Interviewer: A tyrosine sits in a loop at this site on threonylcarbamoyl-AMP synthase from Cellvibrionales. The target's sequence is: MFYQKYNPSIAINVSIMRQGGVVAYPTEAVWGFGCDPYNNKAVKKIFALKQRDPGKGLILVAATMKQLSPYLTKINSQQRDQLEKTWPGPVTWLVPNNGSIPSWISGDFSSVALRVSAHPYVHDLCKAFGGPIVSTSANPQGKPAPRYRWQVCRYFNQSVYLDNIATGCVGNRQQPSEIRDLISGEIIR

The starting design, a 64-residue minibinder, is: MSDEELIKAAQELLKQMMPDAKVRKKYAKGIPNFIEGNAELFEEKLGPEGAKKLFEAMKKKENQ

Modelled complex:
């Protein structure tokens, strides 16, 4: 049953992101926007789609903690253990910025938001892309984060900035990821 | 600027944007797309004509 292990939507969306495109894809709770985090134009398209202040930054999501290793060079072993206990999973950690993240991802913050997702589509997408991708809920300002593909279509059917919407469904989680500060341990959201 | 000077300036910009060598290596095969996606940054560093010349040189090299 090799077609069950091969997903054409993954290959298409990876190609789109490598060319500077923006895709929408399902996550644990809601549909999100993704792009190559090192493509400034693509990130600007996401901020435009969401009507989001660039100073507020974005989340990077990955398939494995190894894909995030370039950004984890300034954490101690206890902090690393905390990440490993929660990842893969629905916890986003605010990690001290070690200088390896583009400023348009971190925004006005001295930390960067990182997650290793347990959602199968996100895992396969990041693995095939070969690194972390941008993750943010796929809604314009003031609208609910979409739980269904048709809501993404309804929100953005006239936009020239969204290049593709993946197939699939969100996971069983009802709320977006929890956000925790790695230094203080504080639960932000 | 000469082609050599353009390439050197572009390499310095890449190092500033991607200090981690593993990250830079990932993007080495897609340099034209990377330049196009970061056109404002390359134009600021090289001027608009310098950025265009660099893009065209890298595109030609990719097709070889």
């Amino acid at each position: 049953m090799f077609y069950q292990k091969y997903n054409p939507s993954i290959a298409i969306n990876v190609s789109i992101m490598r060319q500077g495109g923006v895709v929408a894809y399902p996550t644990e709770a809601v549909w999100g926007f993704g792009c190559d985090p090192y493509n400034n134009k693509a990130v600007k398209k996401i901020f435009a789609l969401k009507q989001r202040d660039p100073g507020k930054g974005l989340i990077l999501v990955a398939a494995t903690m190894k894909q995030l290793s370039p950004y984890l060079t300034k954490i101690n072993s206890q902090q690393r253990d905390q990440l490993e206990k929660t990842w893969p999973g629905p916890v986003t950690w605010l990690v001290p910025n070690n200088g390896s993240i583009p400023s348009w991802i971190s925004g006005d913050f001295s930390s960067v938001a990182l997650r290793v997702s347990a959602h199968p589509y996100v895992h396969d997408l990041c693995k095939a892309f070969g690194g972390p991708i941008v993750s943010t809920s796929a809604n314009p300002q003031g609208k609910p984060a979409p739980r269904y593909r048709w809501q993404v279509c309804r929100y953005f059917n006239q936009s020239v900035y969204l290049d593709n919407i993946a197939t699939g469904c969100v996971g069983n989680r009802q709320q977006p990821s929890e956000i925790r500060d790695l230094i203080s341990g504080e639960i932000i959201r | 600027m000469s082609d050599e000077e353009l390439i050197k300036a572009a390499q310095e910009l890449l190092k500033q944007m991607m200090p981690d060598a593993k990250v830079r290596k990932k993007y080495a095969k897609g340099i034209p797309n990377f330049i196009e996606g970061n056109a404002e940054l390359f134009e600021e560093k090289l001027g608009p004509e310098g950025a265009k010349k660099l893009f065209e040189a890298m595109k030609k090299k990719e097709n070889q």

How does it meet that tyrosine?

Designer: The binder's Met18, Val23 and Tyr27 lie against it, at target Tyr38, while binder helix 3 reaches target Asn40, Lys41, Lys44 and Trp104. All structures and effects on binding here are computed estimates, presumably reasonable but not measured. Each trial edits the template, meaning the best design so far.

Interviewer: Does Lys26Leu+Phe34Pro+Glu40Phe improve affinity?

Designer: No, predicted affinity drops sharply, so the template stays. In it, binder Lys26 rests on target Gly130, Phe34 grazes target Tyr38, and Glu40 forms a salt bridge with target Lys44. The variant cannot be placed reliably. Proline may disrupt helix 3, and phenylalanine cannot keep the salt bridge, but the effects aren't separable.

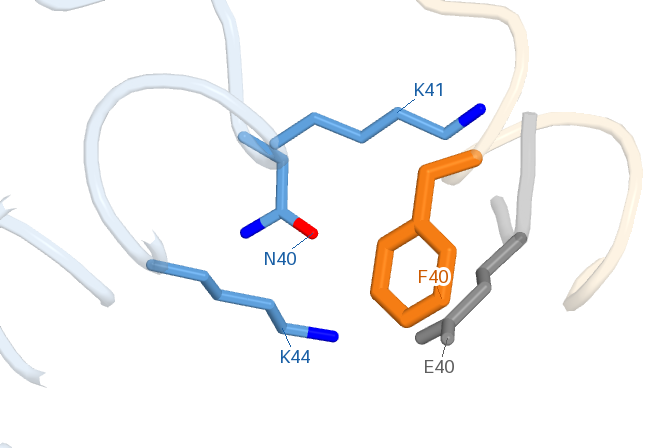
Glu40Phe is overlaid on the template's pose, with the old side chain gray, the new one orange, and target Asn40, Lys41 and Lys44 blue. Only one of the repeated predictions is pictured each time, with dashes for its possible hydrogen bonds; the discussion ignores those that don't recur across predictions.

Interviewer: Is Ala10Gly+Met18Leu+Glu44Lys a favorable change?

Designer: No, it is predicted to be very unfavorable, with no dependable binding mode, and is dropped. Binder Ala10 and Glu44 have no lasting target contact, while Met18, in a loop, leans on target Tyr38. Leucine might fit that ring poorly, or the other edits might unsettle their helices.

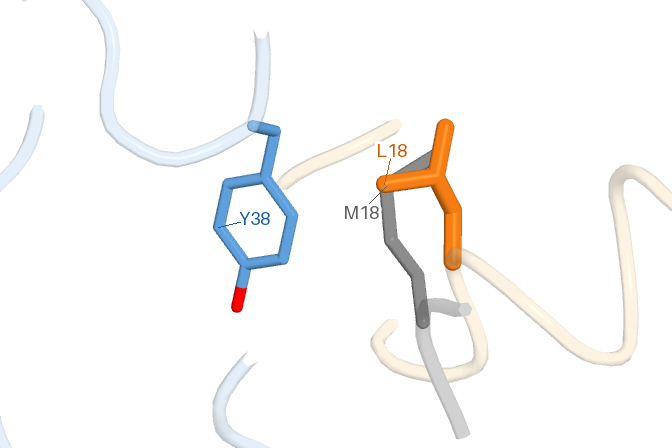
Met18Leu is overlaid on the template's pose beside target Tyr38.

Interviewer: Should I prioritize Pro19Ser+Asp20Ser+Glu36Leu+Leu41Tyr?

Designer: No, set it aside; modelled binding falls steeply. The template's loop residues Pro19 and Asp20 touch target Ser100 and Pro70, respectively. In binder helix 3, the Glu36 backbone hydrogen-bonds to target Lys41, and Leu41 meets target Trp104. The variant's placement is uncertain, so a looser loop or crowding by tyrosine is only a guess.

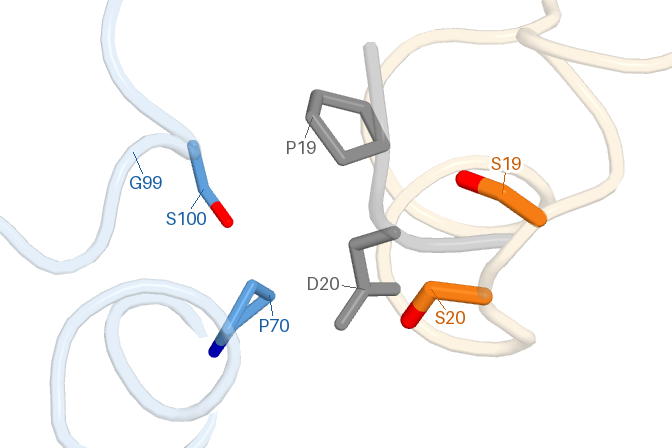
Pro19Ser+Asp20Ser is overlaid on the template's pose near target Pro70, Gly99 and Ser100.

Interviewer: Does Leu14Met+Met18Val+Val23Ile reduce affinity?

Designer: No, computed affinity increases, and this becomes the template. In binder helix 2, Ile23 keeps valine's contacts with target Tyr38 and Pro70 and adds Tyr71, so its extra carbon plausibly fills that nonpolar patch better. Binder Val18 still meets target Tyr38, and position 14 stays off the interface. Elsewhere, binder Lys26 gains a hydrogen bond to the target's Gly130 backbone, while binder Met17 leaves target Trp104. No single edit can claim the gain.

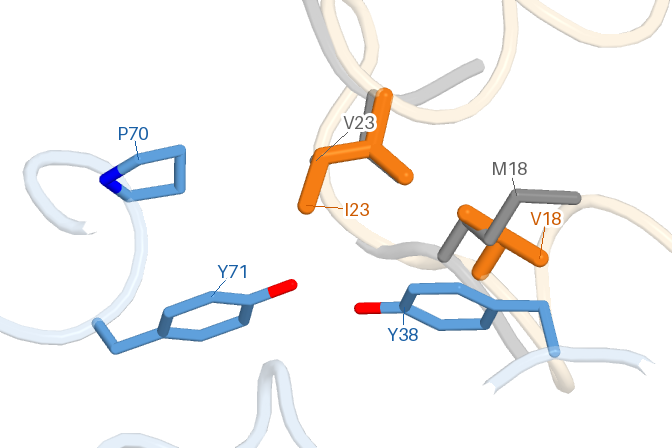
Val23Ile+Met18Val is shown with target Tyr38, Pro70 and Tyr71.

Interviewer: Is Asp20Asn+Gly30Ser+Asn33Gln+Ala39Ser worth pursuing?

Designer: Yes, it is predicted to bind better, and all four edits carry forward. Binder Ser39 in helix 3 hydrogen-bonds to target Lys41, using a hydroxyl that alanine lacks, which may contribute. Binder Asn20 only skims target Pro70 and Ser100, where aspartate sat against Pro70. Binder Gln33 still brushes target Arg18 and Gln19 but no longer Asn39. The binder's position 30 has no steady contact either way, and its Lys26 hydrogen bond disappears.

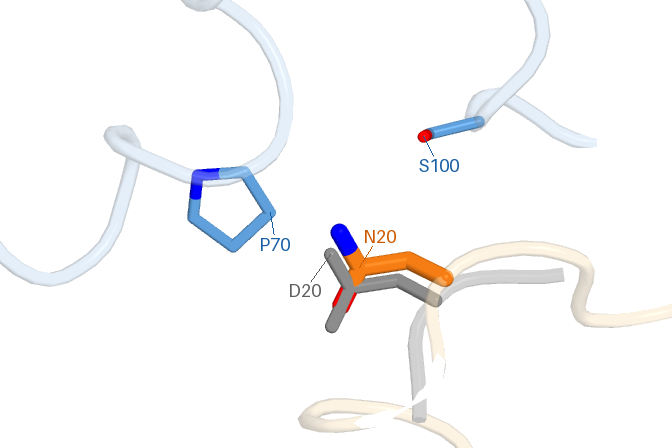
Asp20Asn is shown with target Pro70 and Ser100.

Interviewer: Would ordering Gln33Tyr+Phe34Thr+Ser39Trp give me a better binder?

Designer: No, I'd expect a much worse one, so the template stands. Binder Tyr33 settles against target Gln19, which glutamine only brushed. However, binder Thr34 loses the light touch on target Tyr38, and Trp39 loses the hydrogen bond to target Lys41. Those losses along helix 3 may outweigh the new packing.

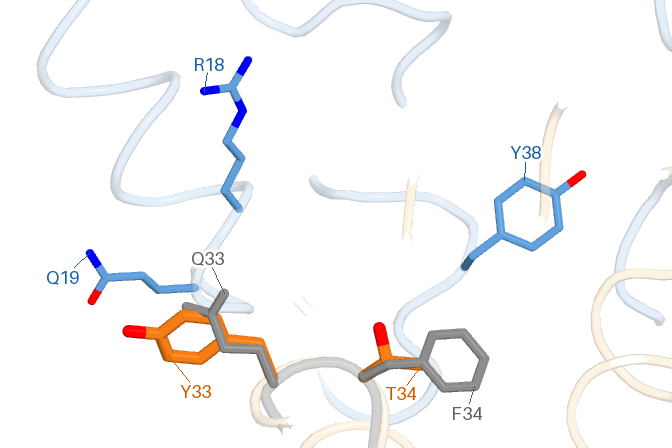
Gln33Tyr+Phe34Thr is shown with target Arg18, Gln19 and Tyr38.

Interviewer: Does affinity improve with Val18Ala+Asn20His+Asn38Gly+Glu40Ile?

Designer: No, predicted affinity falls a long way, and the edits are discarded. No trustworthy pose emerges. Glycine removes the binder Asn38 side chain, which hydrogen-bonds to the backbone of target Tyr38 and Asn40, and isoleucine cannot pair with the charge of target Lys44. Alanine also offers target Tyr38 less surface. These seem likelier causes than replacing the binder's lightly engaged Asn20.

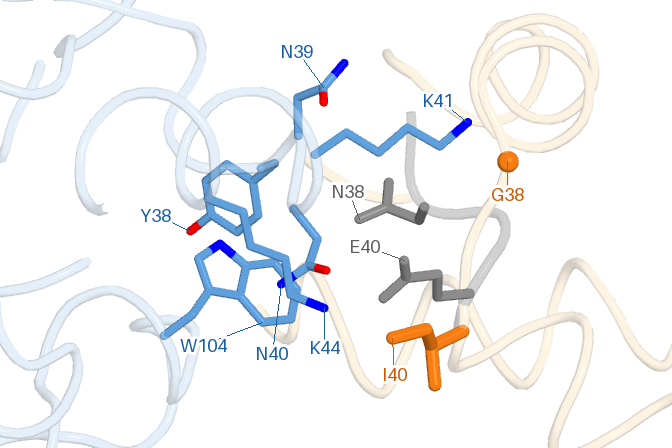
Asn38Gly+Glu40Ile is overlaid on the template's pose near target Tyr38, Asn40, Lys44 and Trp104.

Interviewer: Is Ile23Lys+Phe34Met favorable for binding?

Designer: No, it is computed to be strongly unfavorable and isn't kept. Its docking is unresolved, but lysine would bring a charge to where binder Ile23 nestles among target Tyr38, Pro70 and Tyr71, which is probably costly. Losing the binder's Phe34 ring, at the edge of target Tyr38, could also matter.

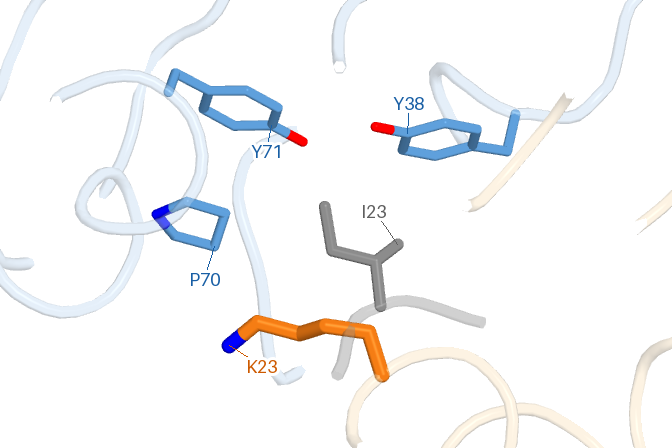
Ile23Lys is overlaid on the template's pose beside target Tyr38, Pro70 and Tyr71.

Interviewer: Should Val18Met+Asn20Leu be high on my list to make?

Designer: No, predicted binding falls heavily, so keep the template. Its Val18 contacts target Tyr38 and its Asn20 skims target Pro70 and Ser100, whereas the variant has no settled position. Methionine is accommodated in the starting design, so I suspect leucine suits this binder loop less than a small polar residue, though that isn't isolated.

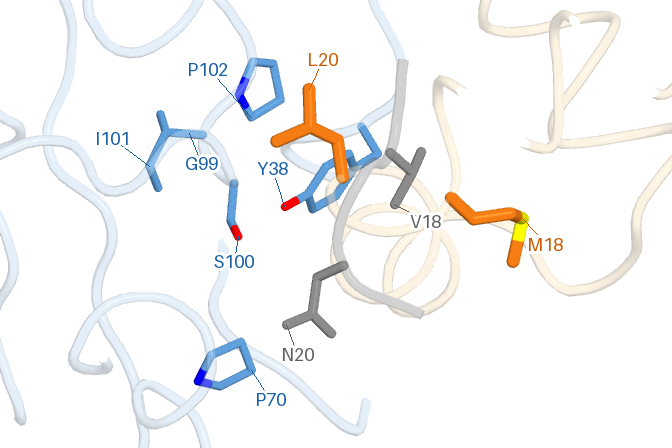
Asn20Leu+Val18Met is overlaid on the template's pose near target Tyr38, Pro70 and Ser100.

Interviewer: Does Ala10Gly+Lys26Phe weaken affinity?

Designer: No, modelled affinity rises, and this is the new template. Binder Lys26 in helix 2 only grazes target Phe129, Gly130 and Gly131, whereas Phe26 lies against Gly130. Glycine leaves its backbone exposed, which may suit a flat ring. Binder position 10 has no steady contact before or after, so phenylalanine is the likelier contributor, although the edits come together.

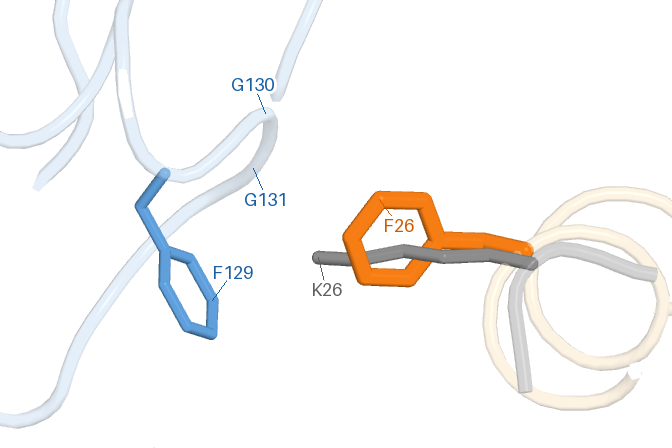
Lys26Phe is shown with target Phe129, Gly130 and Gly131.

Interviewer: Is the Val18Met+Asn20Asp+Gln33Asp+Gly37Met variant one to pursue?

Designer: No, it is expected to bind far worse and is left behind. The template's Gly37 makes backbone-to-backbone hydrogen bonds with target Asn40 and Lys41, and a side chain might obstruct that close approach. With no reliable pose, that remains an inference. Binder Met18 and Asp20 restore starting residues, and the replaced Gln33 only brushes target Arg18.

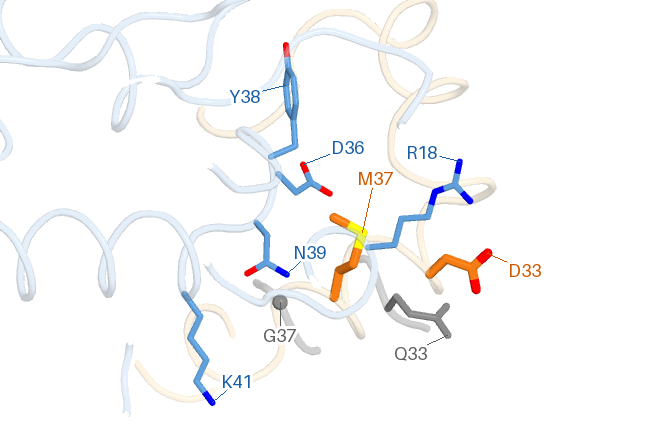
Gly37Met+Gln33Asp is shown with target Arg18, Asp36, Tyr38, Asn39 and Lys41.

Interviewer: Would Tyr27Phe+Gln33Asn+Phe34Trp+Glu36Asp be a better binder than I have now?

Designer: No, a far worse one by prediction, so nothing carries forward. Binder Phe27 in helix 2 stays on target Tyr38 but loses tyrosine's hydrogen bond and packing with target Asp36. Binder Asn33 remains peripheral, Trp34 gains a hydrogen bond to the target's Tyr38 backbone, and the binder's own Asp36 keeps the backbone bond to target Lys41 while adding a salt bridge. The missing hydroxyl may cost more than those additions return.

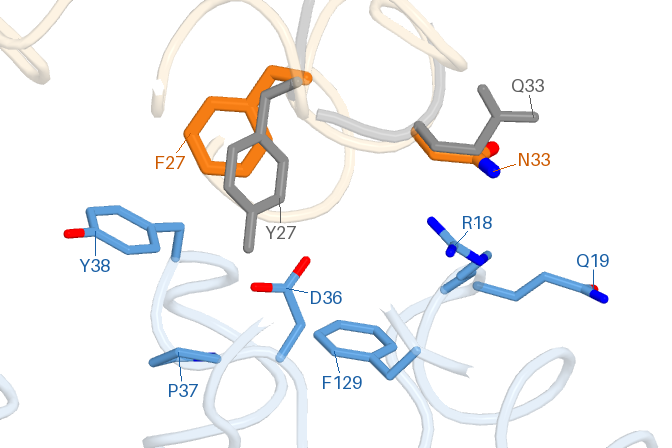
Tyr27Phe+Gln33Asn is shown with target Arg18, Gln19, Asp36 and Tyr38.

Interviewer: Does Ile23Leu+Glu36Val+Gly37Arg raise affinity?

Designer: No, computed affinity drops greatly, and the template holds. The variant has no convincing placement. The binder's Glu36 and Gly37 both bond through their backbones to target Lys41, and a bulky, positive arginine could crowd and repel that lysine. Leucine may also fit target Tyr38, Pro70 and Tyr71 differently from isoleucine.

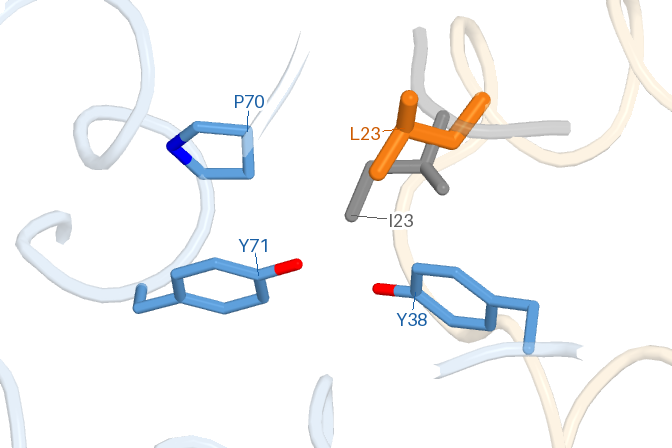
Ile23Leu is shown with target Tyr38, Pro70 and Tyr71.

Interviewer: Would you call Glu36Asp+Gly37Val favorable?

Designer: No, the prediction is highly unfavorable, with no clear pose, and it isn't adopted. In an earlier variant, binder Asp36 retains its backbone bond to target Lys41, so suspicion falls more on valine. Its branched side chain could keep the binder's backbone away from target Asn40 and Lys41.

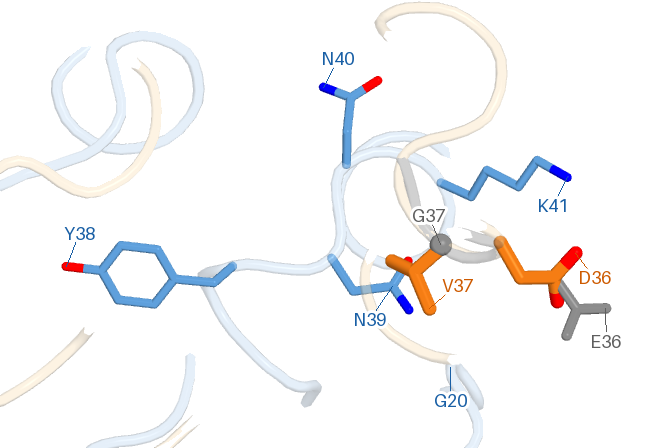
Gly37Val+Glu36Asp is overlaid on the template's pose near target Tyr38, Asn39, Asn40 and Lys41.

Interviewer: Does Tyr27Leu+Glu40Asp deserve priority?

Designer: No, predicted binding falls substantially, and the template is unchanged. Binder Asp40 preserves the salt bridge to target Lys44, and Leu27 still meets target Tyr38, but its position no longer engages target Asp36. Elsewhere, binder Phe34 closes onto target Tyr38, while Glu36 loses its backbone bond to target Lys41. Both replacements of binder Tyr27 give up target Asp36, suggesting that nonpolar packing alone is insufficient there.

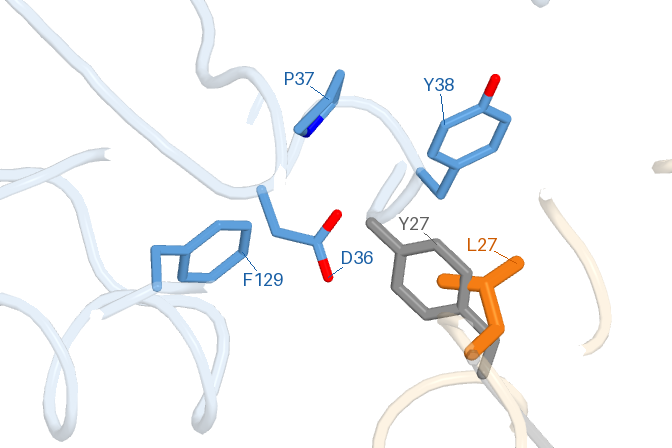
Tyr27Leu is shown with target Asp36, Pro37, Tyr38 and Phe129.

Interviewer: Which design comes out best overall?

Designer: The one carrying Ala10Gly+Leu14Met+Met18Val+Asp20Asn+Val23Ile+Lys26Phe+Gly30Ser+Asn33Gln+Ala39Ser. It is predicted to bind far better than the start, with a confidently modelled interface. Its sequence is: MSDEELIKAGQELMKQMVPNAKIRKFYAKSIPQFIEGNSELFEEKLGPEGAKKLFEAMKKKENQ

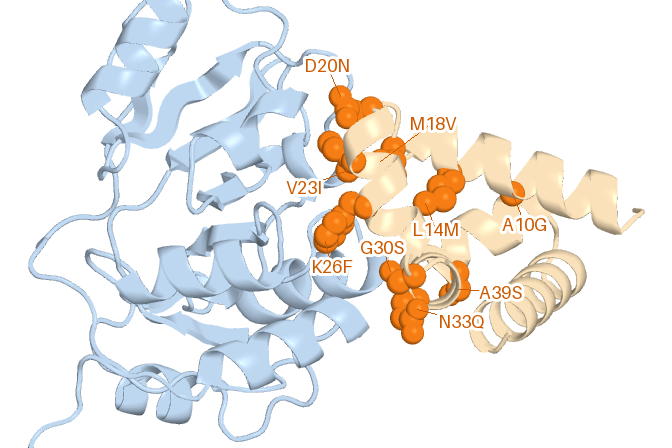
The whole final complex shows the target in pale blue, the binder in pale orange, and side chains that differ from the start as orange spheres.

Interviewer: What does this target want from a binder?

Designer: The predictions favor nonpolar cover around target Tyr38, supplied by binder Val18 and by Ile23, which also reaches target Pro70 and Tyr71. They favor binder Phe26 against target Gly130, and Tyr27, whose ring meets target Tyr38 while its hydroxyl can bond to target Asp36. Binder Met17 and Leu41 both cover target Trp104 in the final model.

Along binder helix 3, they favor close polar contacts: the Glu36 and Gly37 backbones at target Lys41, Gly37 and Asn38 at the neighboring target backbone, a small hydroxyl at position 39, and an acid at position 40 facing target Lys44. In the binder, they argue against a side chain at 37, a charge at 23, proline at 34, and removing the polar groups at 27, 38, 39 or 40. Every trial combines edits, so each of these preferences is an inference.